Our target is the Activator of Hsp90 ATPase homolog 1-like protein from Flavobacterium, or possibly one domain of it: MRKELQSFIIVSAPLEEVFSYFFSLNPTVVLQNIWFVPKNEKNILNTDMIEPGDEELIYFQDGSTALYQLFSLIPRVSFSVHIDEFRSKRFKGFNAMRCHFTFTQLEHNKIIVDCRYQFYMDSSLRQLFFDLFLKGIIQKKLNADLALGADKLHVLV

Our starting design is a 66-residue helical minibinder: MPPVEEMSDEEIERLLAELQEAANSGEHAGDEGFRAALIEIYKLYASGDRERFRAELDKLLERLRQ

Predicted structure:
């Protein structure tokens, strides 16, 4: 059972830098304003993943982990990652999340960053809870994280 | 609002930014059709196809008046 959120932003920076930044971003940052979610140990990952099927652990400050998996990678074009096996009981009923990023070059230093987040829950009751209490918080955080990335990457002309 | 063909580049950029905010946070958040149309409009603007840009932007704005 799945819920989807989406956002996009225009980033004034070279494509390679834009892609590298968002590829390094910990996908669970969008959950960090939820009061019961453990804090991330890192918001920027130094991942060695280079091909689909590669995996690594994401660490939370409570000592728990989740499994971060690269599903697709087309350098400078798109990537998709999947996160599941959340070990903390704070994620009970929340099975997995997936994020998909696509990058479209409009001009030399103008990139559309388009993202879709998918959240997988184990029941309709969990989906109702998501819609009532989490969706708005996550959507707002997602928009802010894109804006923060755009601001950090901005190239003055 | 003036017709798109009478708008300066600065006015167009401001309008596009307002539409982006509506797609991400506003009354059109979660509207797949609105988001897809707006992304296509950005592509047309960057490509310099001013006639198609104007036509598609006018079409999107007309939908908003509904």
């Amino acid at each position: 059972m799945r819920k989807e959120l989406q956002s996009f932003i225009i980033v004034s920076a070279p494509l390679e830098e834009v892609f590298s930044y968002f590829f390094s971003l910990n996908p669970t940052v969008v959950l960090q304003n939820i009061w019961f979610v453990p804090k991330n140990e890192k918001n920027i990952l130094n991942t060695d993943m280079i091909e689909p099927g590669d995996e690594e652990l994401i660490y939370f400050q409570d000592g728990s982990t989740a499994l971060y998996q690269l599903f697709s990678l087309i350098p400078r074009v798109s990537f998709s990652v999947h996160i599941d096996e959340f070990r903390s009981k704070r994620f009970k009923g929340f099975n997995a999340m997936r994020c998909h990023f696509t990058f479209t070059q409009l001009e030399h230093n103008k990139i559309i960053v388009d993202c879709r987040y998918q959240f997988y829950m184990d029941s309709s009751l969990r989906q109702l809870f998501f819609d009532l209490f989490l969706k708005g918080i996550i959507q707002k955080k997602l928009n802010a994280d894109l804006a923060l990335g755009a601001d950090k990457l901005h190239v003055l002309v | 609002m003036p017709p798109v063909e009478e708008m300066s580049d600065e006015e167009i950029e401001r309008l596009l930014a307002e539409l982006q905010e509506a797609a991400n946070s506003g009354e059109h958040a979660g509207d797949e059709g609105f988001r897809a149309a707006l992304i296509e409009i950005y592509k047309l603007y960057a490509s310099g196809d001013r006639e198609r840009f104007r036509a598609e932007l006018d079409k999107l704005l007309e939908r908003l008046r509904q």

The site on the target is mostly beta strand. It takes in E4 through F8 and I10, along with T102, T104, L106, I112, D114 and R116, while a helical stretch adds K135, Q139 and N143. The starting design has no reliable modelled placement on this protein.

All the structures and outcomes here are predictions, with no measured affinity behind them. We compare each variant with the parent, meaning the best design so far.

We begin in the binder's helix 2 with E32->W/I39->V, and predicted binding is reduced. One replacement trades a negative charge for a large aromatic ring, and the other shortens a hydrophobic side chain. Neither design settles convincingly on the target, so we have no contacts to explain the difference.

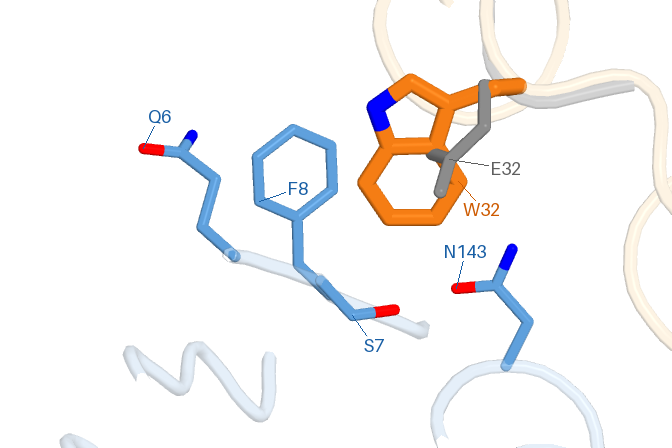
E32->W near target Q6, S7, F8 and N143, with the old binder laid onto the new pose; in the close-ups, old side chains are gray, new ones orange and target residues blue. Here and below, any dashes link polar atoms that lie close in one sampled model; the text follows the consensus of the predictions, so the two can differ.

With E51->A, in helix 3, predicted binding is essentially unchanged. Alanine suits a helix, and the glutamate's charge seems to matter little in this background. The placement stays uncertain.

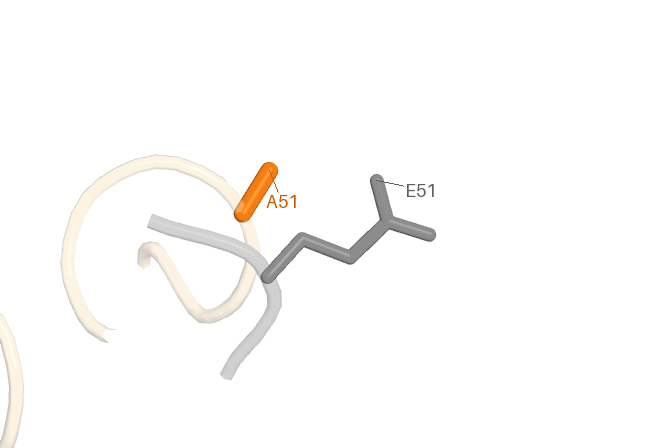
E51->A, with no target residue close enough to be drawn.

Back in helix 2, L38->N/Y42->F scores below the parent. A leucine becomes a polar amide that is less comfortable in a helix, and a tyrosine loses its hydroxyl. Either could matter, but without a dependable complex we cannot say how.

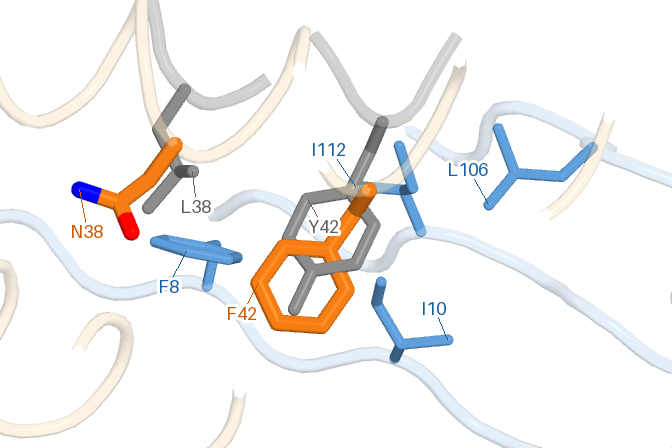
L38->N/Y42->F, shown with target F8, I10, L106 and I112.

Next comes Y42->V/K43->F, which is predicted to bind more weakly. In effect, the aromatic ring moves one position along helix 2 and a positive charge disappears. This rearrangement yields no trustworthy pose either.

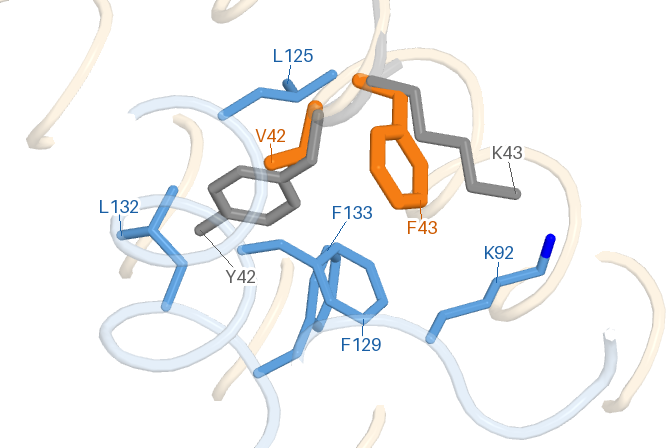
Y42->V/K43->F near target K92, L125, F129, L132 and F133, with the old binder laid onto the new pose.

For N24->T/Y42->V, computed binding goes down. Threonine in helix 1 and valine in helix 2 both branch close to the backbone, which helices generally disfavor. That is only a possible reason, since the interface remains undefined.

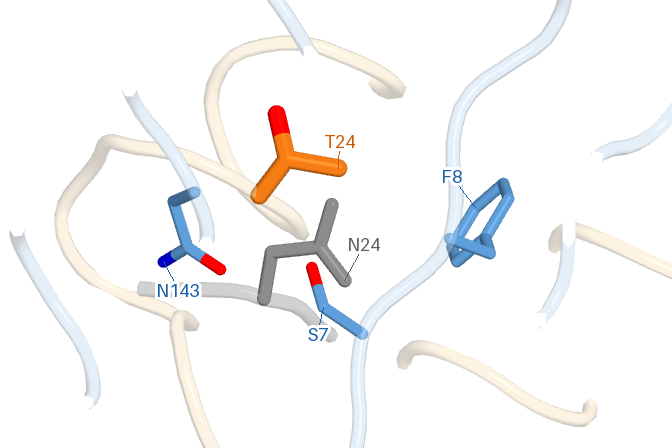
N24->T, shown with target S7, F8 and N143.

Now take Q20->W/E32->W. Predicted binding is weaker. Helix 1 and helix 2 each exchange a polar side chain for tryptophan, but all that added ring surface gives the binder no clear place to sit.

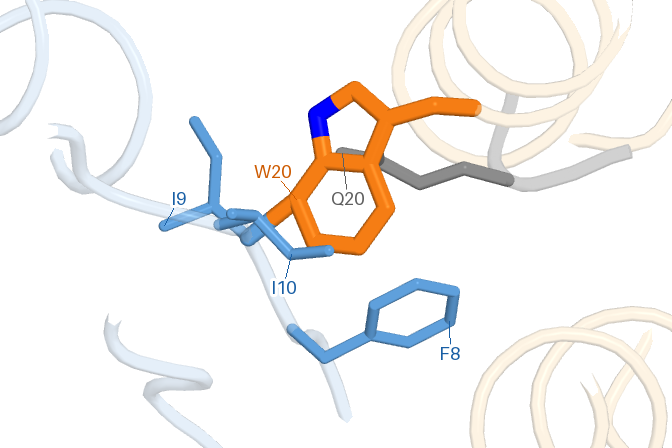
Q20->W, shown with target F8, I9 and I10.

The single replacement K43->Y scores below the parent. Here we can assign the result to one position: in this helix 2 background, the flexible, charged lysine is preferred to tyrosine. The pose is too uncertain to tell us why.

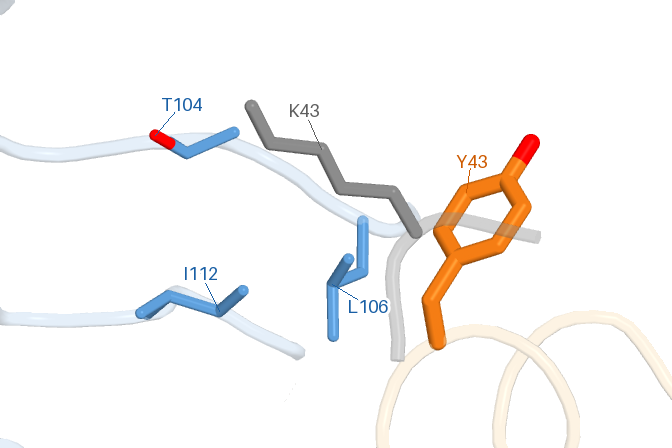
K43->Y, shown with target T104, L106 and I112.

With R35->E/A46->M, predicted binding is reduced. Both lie in helix 2, where one reverses a charge and the other lengthens a small side chain. We have no reliable contacts, and no way to separate their effects.

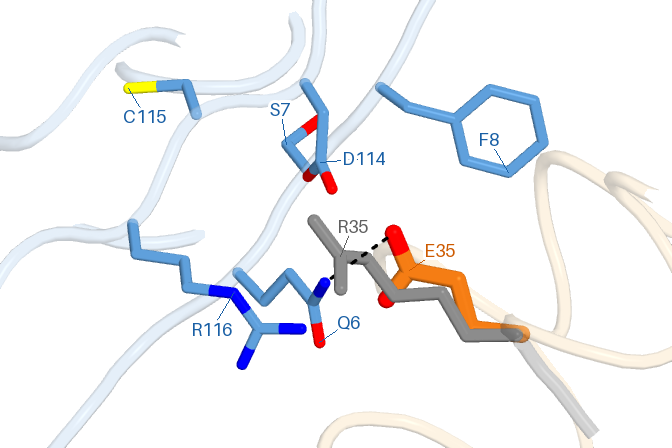
R35->E, shown with target Q6, S7, F8, D114, C115 and R116.

Pairing two earlier replacements as Q20->W/Y42->V gives weaker predicted binding, again without a settled pose. Valine at binder position 42 has now fared worse alongside three different partners. That suggests the tyrosine is worth keeping, although none of these variants changes it alone.

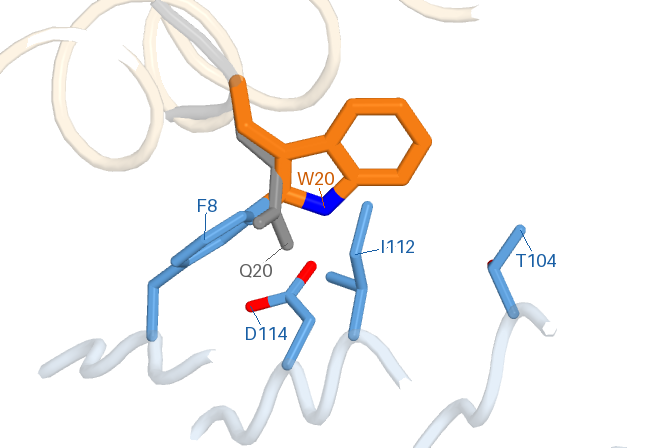
Q20->W near target F8, T104, I112 and D114, with the old binder laid onto the new pose.

For R35->K, computed binding stays about level. Lysine preserves the positive charge in helix 2. Since the placement is unresolved before and after, this says little about which side chain a well-defined interface would prefer.

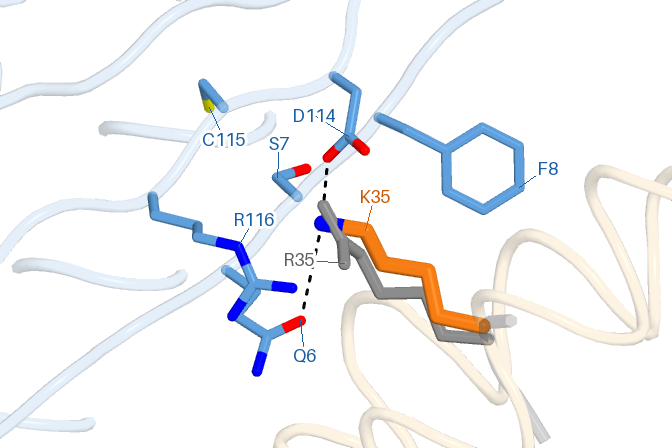
R35->K, shown with target Q6, S7, F8, D114, C115 and R116.

We move to Q20->R/A29->N, which is predicted to bind more tightly. For the first time, the binder takes up a well-defined position. Its R20, in helix 1, lies against target F8 and I9. Its N29, in the loop between helices 1 and 2, hydrogen-bonds to the backbone of target Q6 and to Q139.

Arginine has a long hydrocarbon stem that can cover nonpolar surface while its charged tip stays in water. Asparagine can both donate and accept hydrogen bonds, which the alanine side chain cannot, and here it links a target strand to a target helix. Either or both may be what fixes the pose. We carry both forward in the new parent.

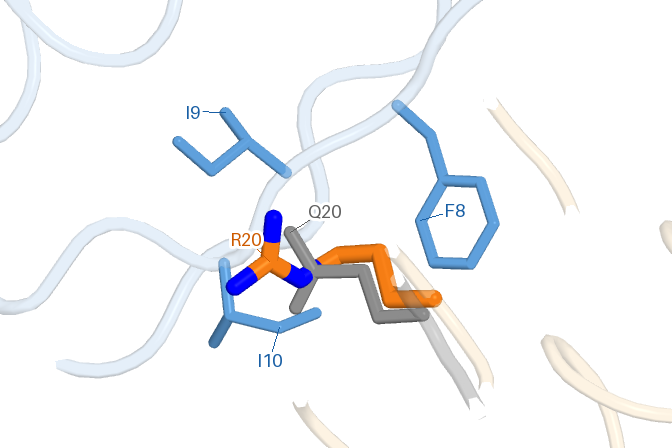
Q20->R, shown with target F8, I9 and I10.

From that parent, N29->S/A46->G sends computed binding down, and the defined pose is lost. Binder N29 was bonded to target Q6 and Q139, and serine may be too short to bridge them. Binder A46, in helix 2, rested on target L106, and glycine both removes that methyl group and makes a helix less stable. Both explanations are plausible, and the parent stays.

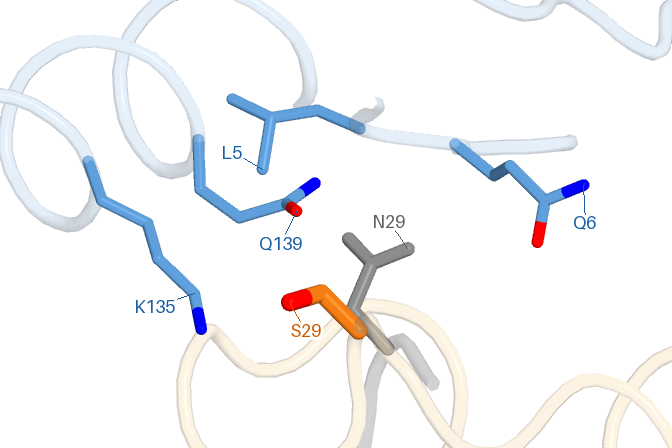
N29->S, shown with target L5, Q6, K135 and Q139.

With A23->F, in helix 1, predicted binding is improved. The alanine only grazed target F8, whereas the phenylalanine spreads across Q6, S7 and F8. The likely reason is that the ring fills space over the strand that a methyl group left open, and gives F8 an aromatic partner.

The surrounding interface adjusts too. Binder N24 now rests against target N143, and binder Y42 against L106 and I112. Meanwhile, binder R20 leaves target I9, and the hydrogen bonds from binder N24 to S7 and from binder E32 to Q6 disappear. Because this replacement comes alone, we can credit it with the net gain, and F23 joins the parent.

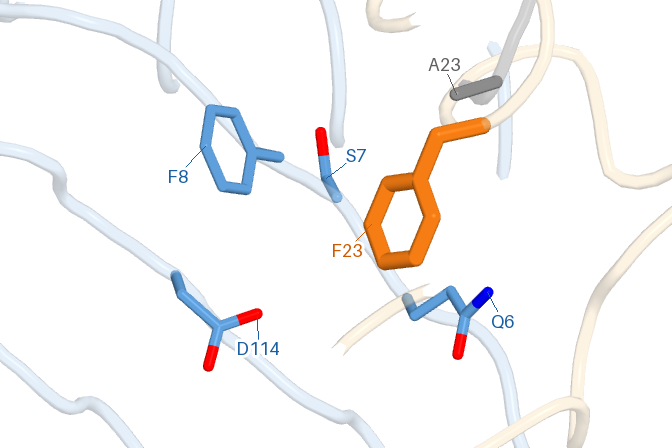
A23->F, shown with target Q6, S7, F8 and D114.

The variant E21->K/E56->A scores above the parent. Neither position, in helix 1 and helix 3 respectively, makes a lasting contact with the target before or after. Elsewhere, binder K43 slips off target T104. The pair makes the binder less negative and might influence its own fold, but the contacts do not account for the gain. Both replacements are kept.

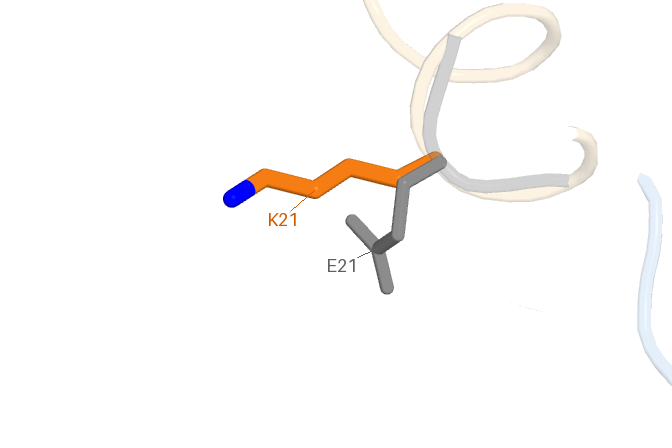
E21->K, with no target residue close enough to be drawn.

Now consider R35->M/I39->N, both in helix 2. Predicted binding is much weaker. Binder R35 formed a salt bridge with target D114, and methionine still touches that aspartate but cannot balance its charge. Binder I39 lay against target F8, while the asparagine instead hydrogen-bonds to T104 and D114. Binder N24 also loses its packing against target S7.

Around them, binder E32 gains a salt bridge with target R116 but comes close to the like-charged E4, and binder K43 returns to T104. So a variant can add polar contacts and still fare far worse. Presumably they do not repay the lost charge pair and the lost hydrophobic cover on F8, though we cannot apportion the cost. We keep the parent.

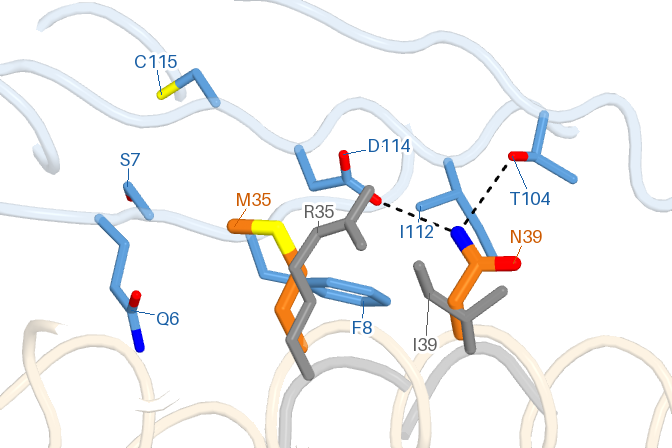
R35->M/I39->N, shown with target Q6, S7, F8, T104, I112, D114 and C115.

For E13->D/G33->Y, computed binding goes up. Position 13 in helix 1 and position 33 in helix 2 have no persistent contact with the target in either design, although binder K43 regains its contact with target T104. Replacing a glycine may steady helix 2, but that is an inference, and the K43 contact has not tracked the outcomes consistently. Both replacements pass into the parent.

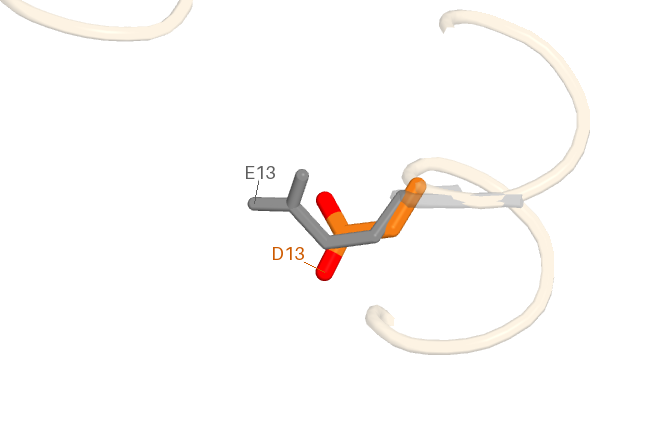
E13->D, with no target residue close enough to be drawn.

The variant A46->G/R52->E is predicted to bind more weakly. Glycine gives up the contact that binder A46 made with target L106, and nearby K43 loses touch with T104. Position 52, in helix 3, has no regular target contact with either charge. Both variants containing G46 have fallen below their parents, which suggests that this small methyl group is useful, though each carried another replacement.

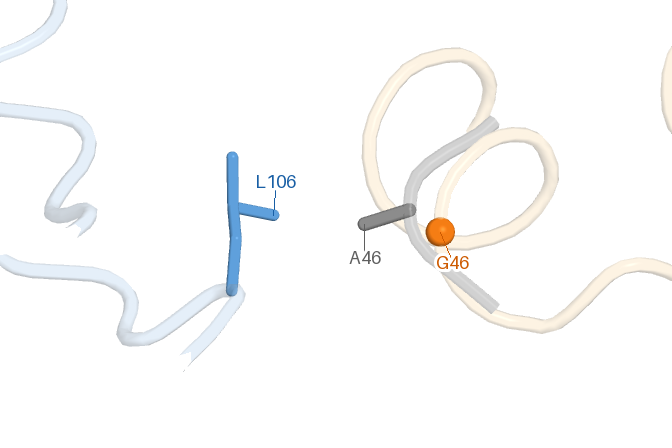
A46->G, shown with target L106.

That leaves the last parent as our best design, carrying E13->D/Q20->R/E21->K/A23->F/A29->N/G33->Y/E56->A. Its modelled interface is well defined, and its predicted binding is far stronger than that of the starting design.

Here is its sequence: MPPVEEMSDEEIDRLLAELRKAFNSGEHNGDEYFRAALIEIYKLYASGDRERFRAALDKLLERLRQ

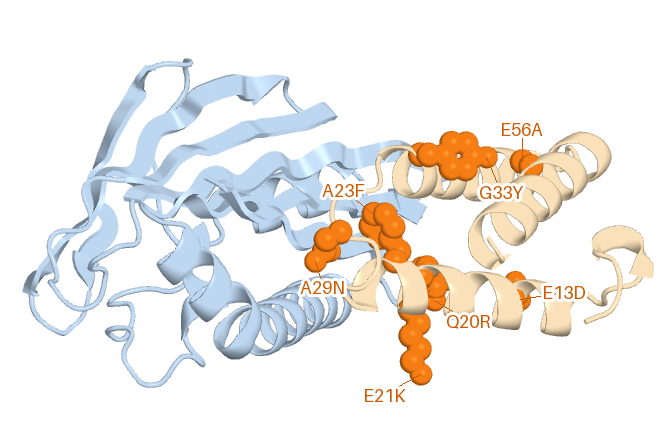
The whole final complex, with the target pale blue, the binder pale orange and the side chains that differ from the start as orange spheres.

So what does this target want from a binder? The predictions favor, first, close hydrophobic cover for target F8. Binder F23, L38, I39, Y42 and the stem of R20 all gather on it, and the large ring at position 23 is the one gain traced to a single replacement. Binder Y42 extends that cover to target I10, L106 and I112, while A46 meets L106 and K43 lies along T104 and L106.

Second, they favor polar partners along the strand running from target E4 to F8 and on the neighboring helix. The amide of binder N29 bonds to the backbone of target E4 and Q6 and to Q139. The amide of binder N24 bonds to the backbone of target F8, while its own backbone reaches Q139 and N143. The backbones of binder F23, H28 and G30 all engage target Q6, so the shape of this loop probably matters too.

Third, the modelled interface pairs opposite charges, binder R35 with target D114 and binder E32 with target R116, even though R35 also sits close to the positive R116. Replacements away from the interface can help as well, for reasons the contacts leave open.

On the binder, the predictions argue against tyrosine at 43, tested only in the starting design. With the caution that these came in pairs, they also discourage tryptophan at 20 or 32, serine at 29, valine at 42, glycine at 46 and asparagine at 38. Above all, they disfavor giving up the positive charge at 35 together with the hydrophobic side chain at 39, even when new hydrogen bonds form in return.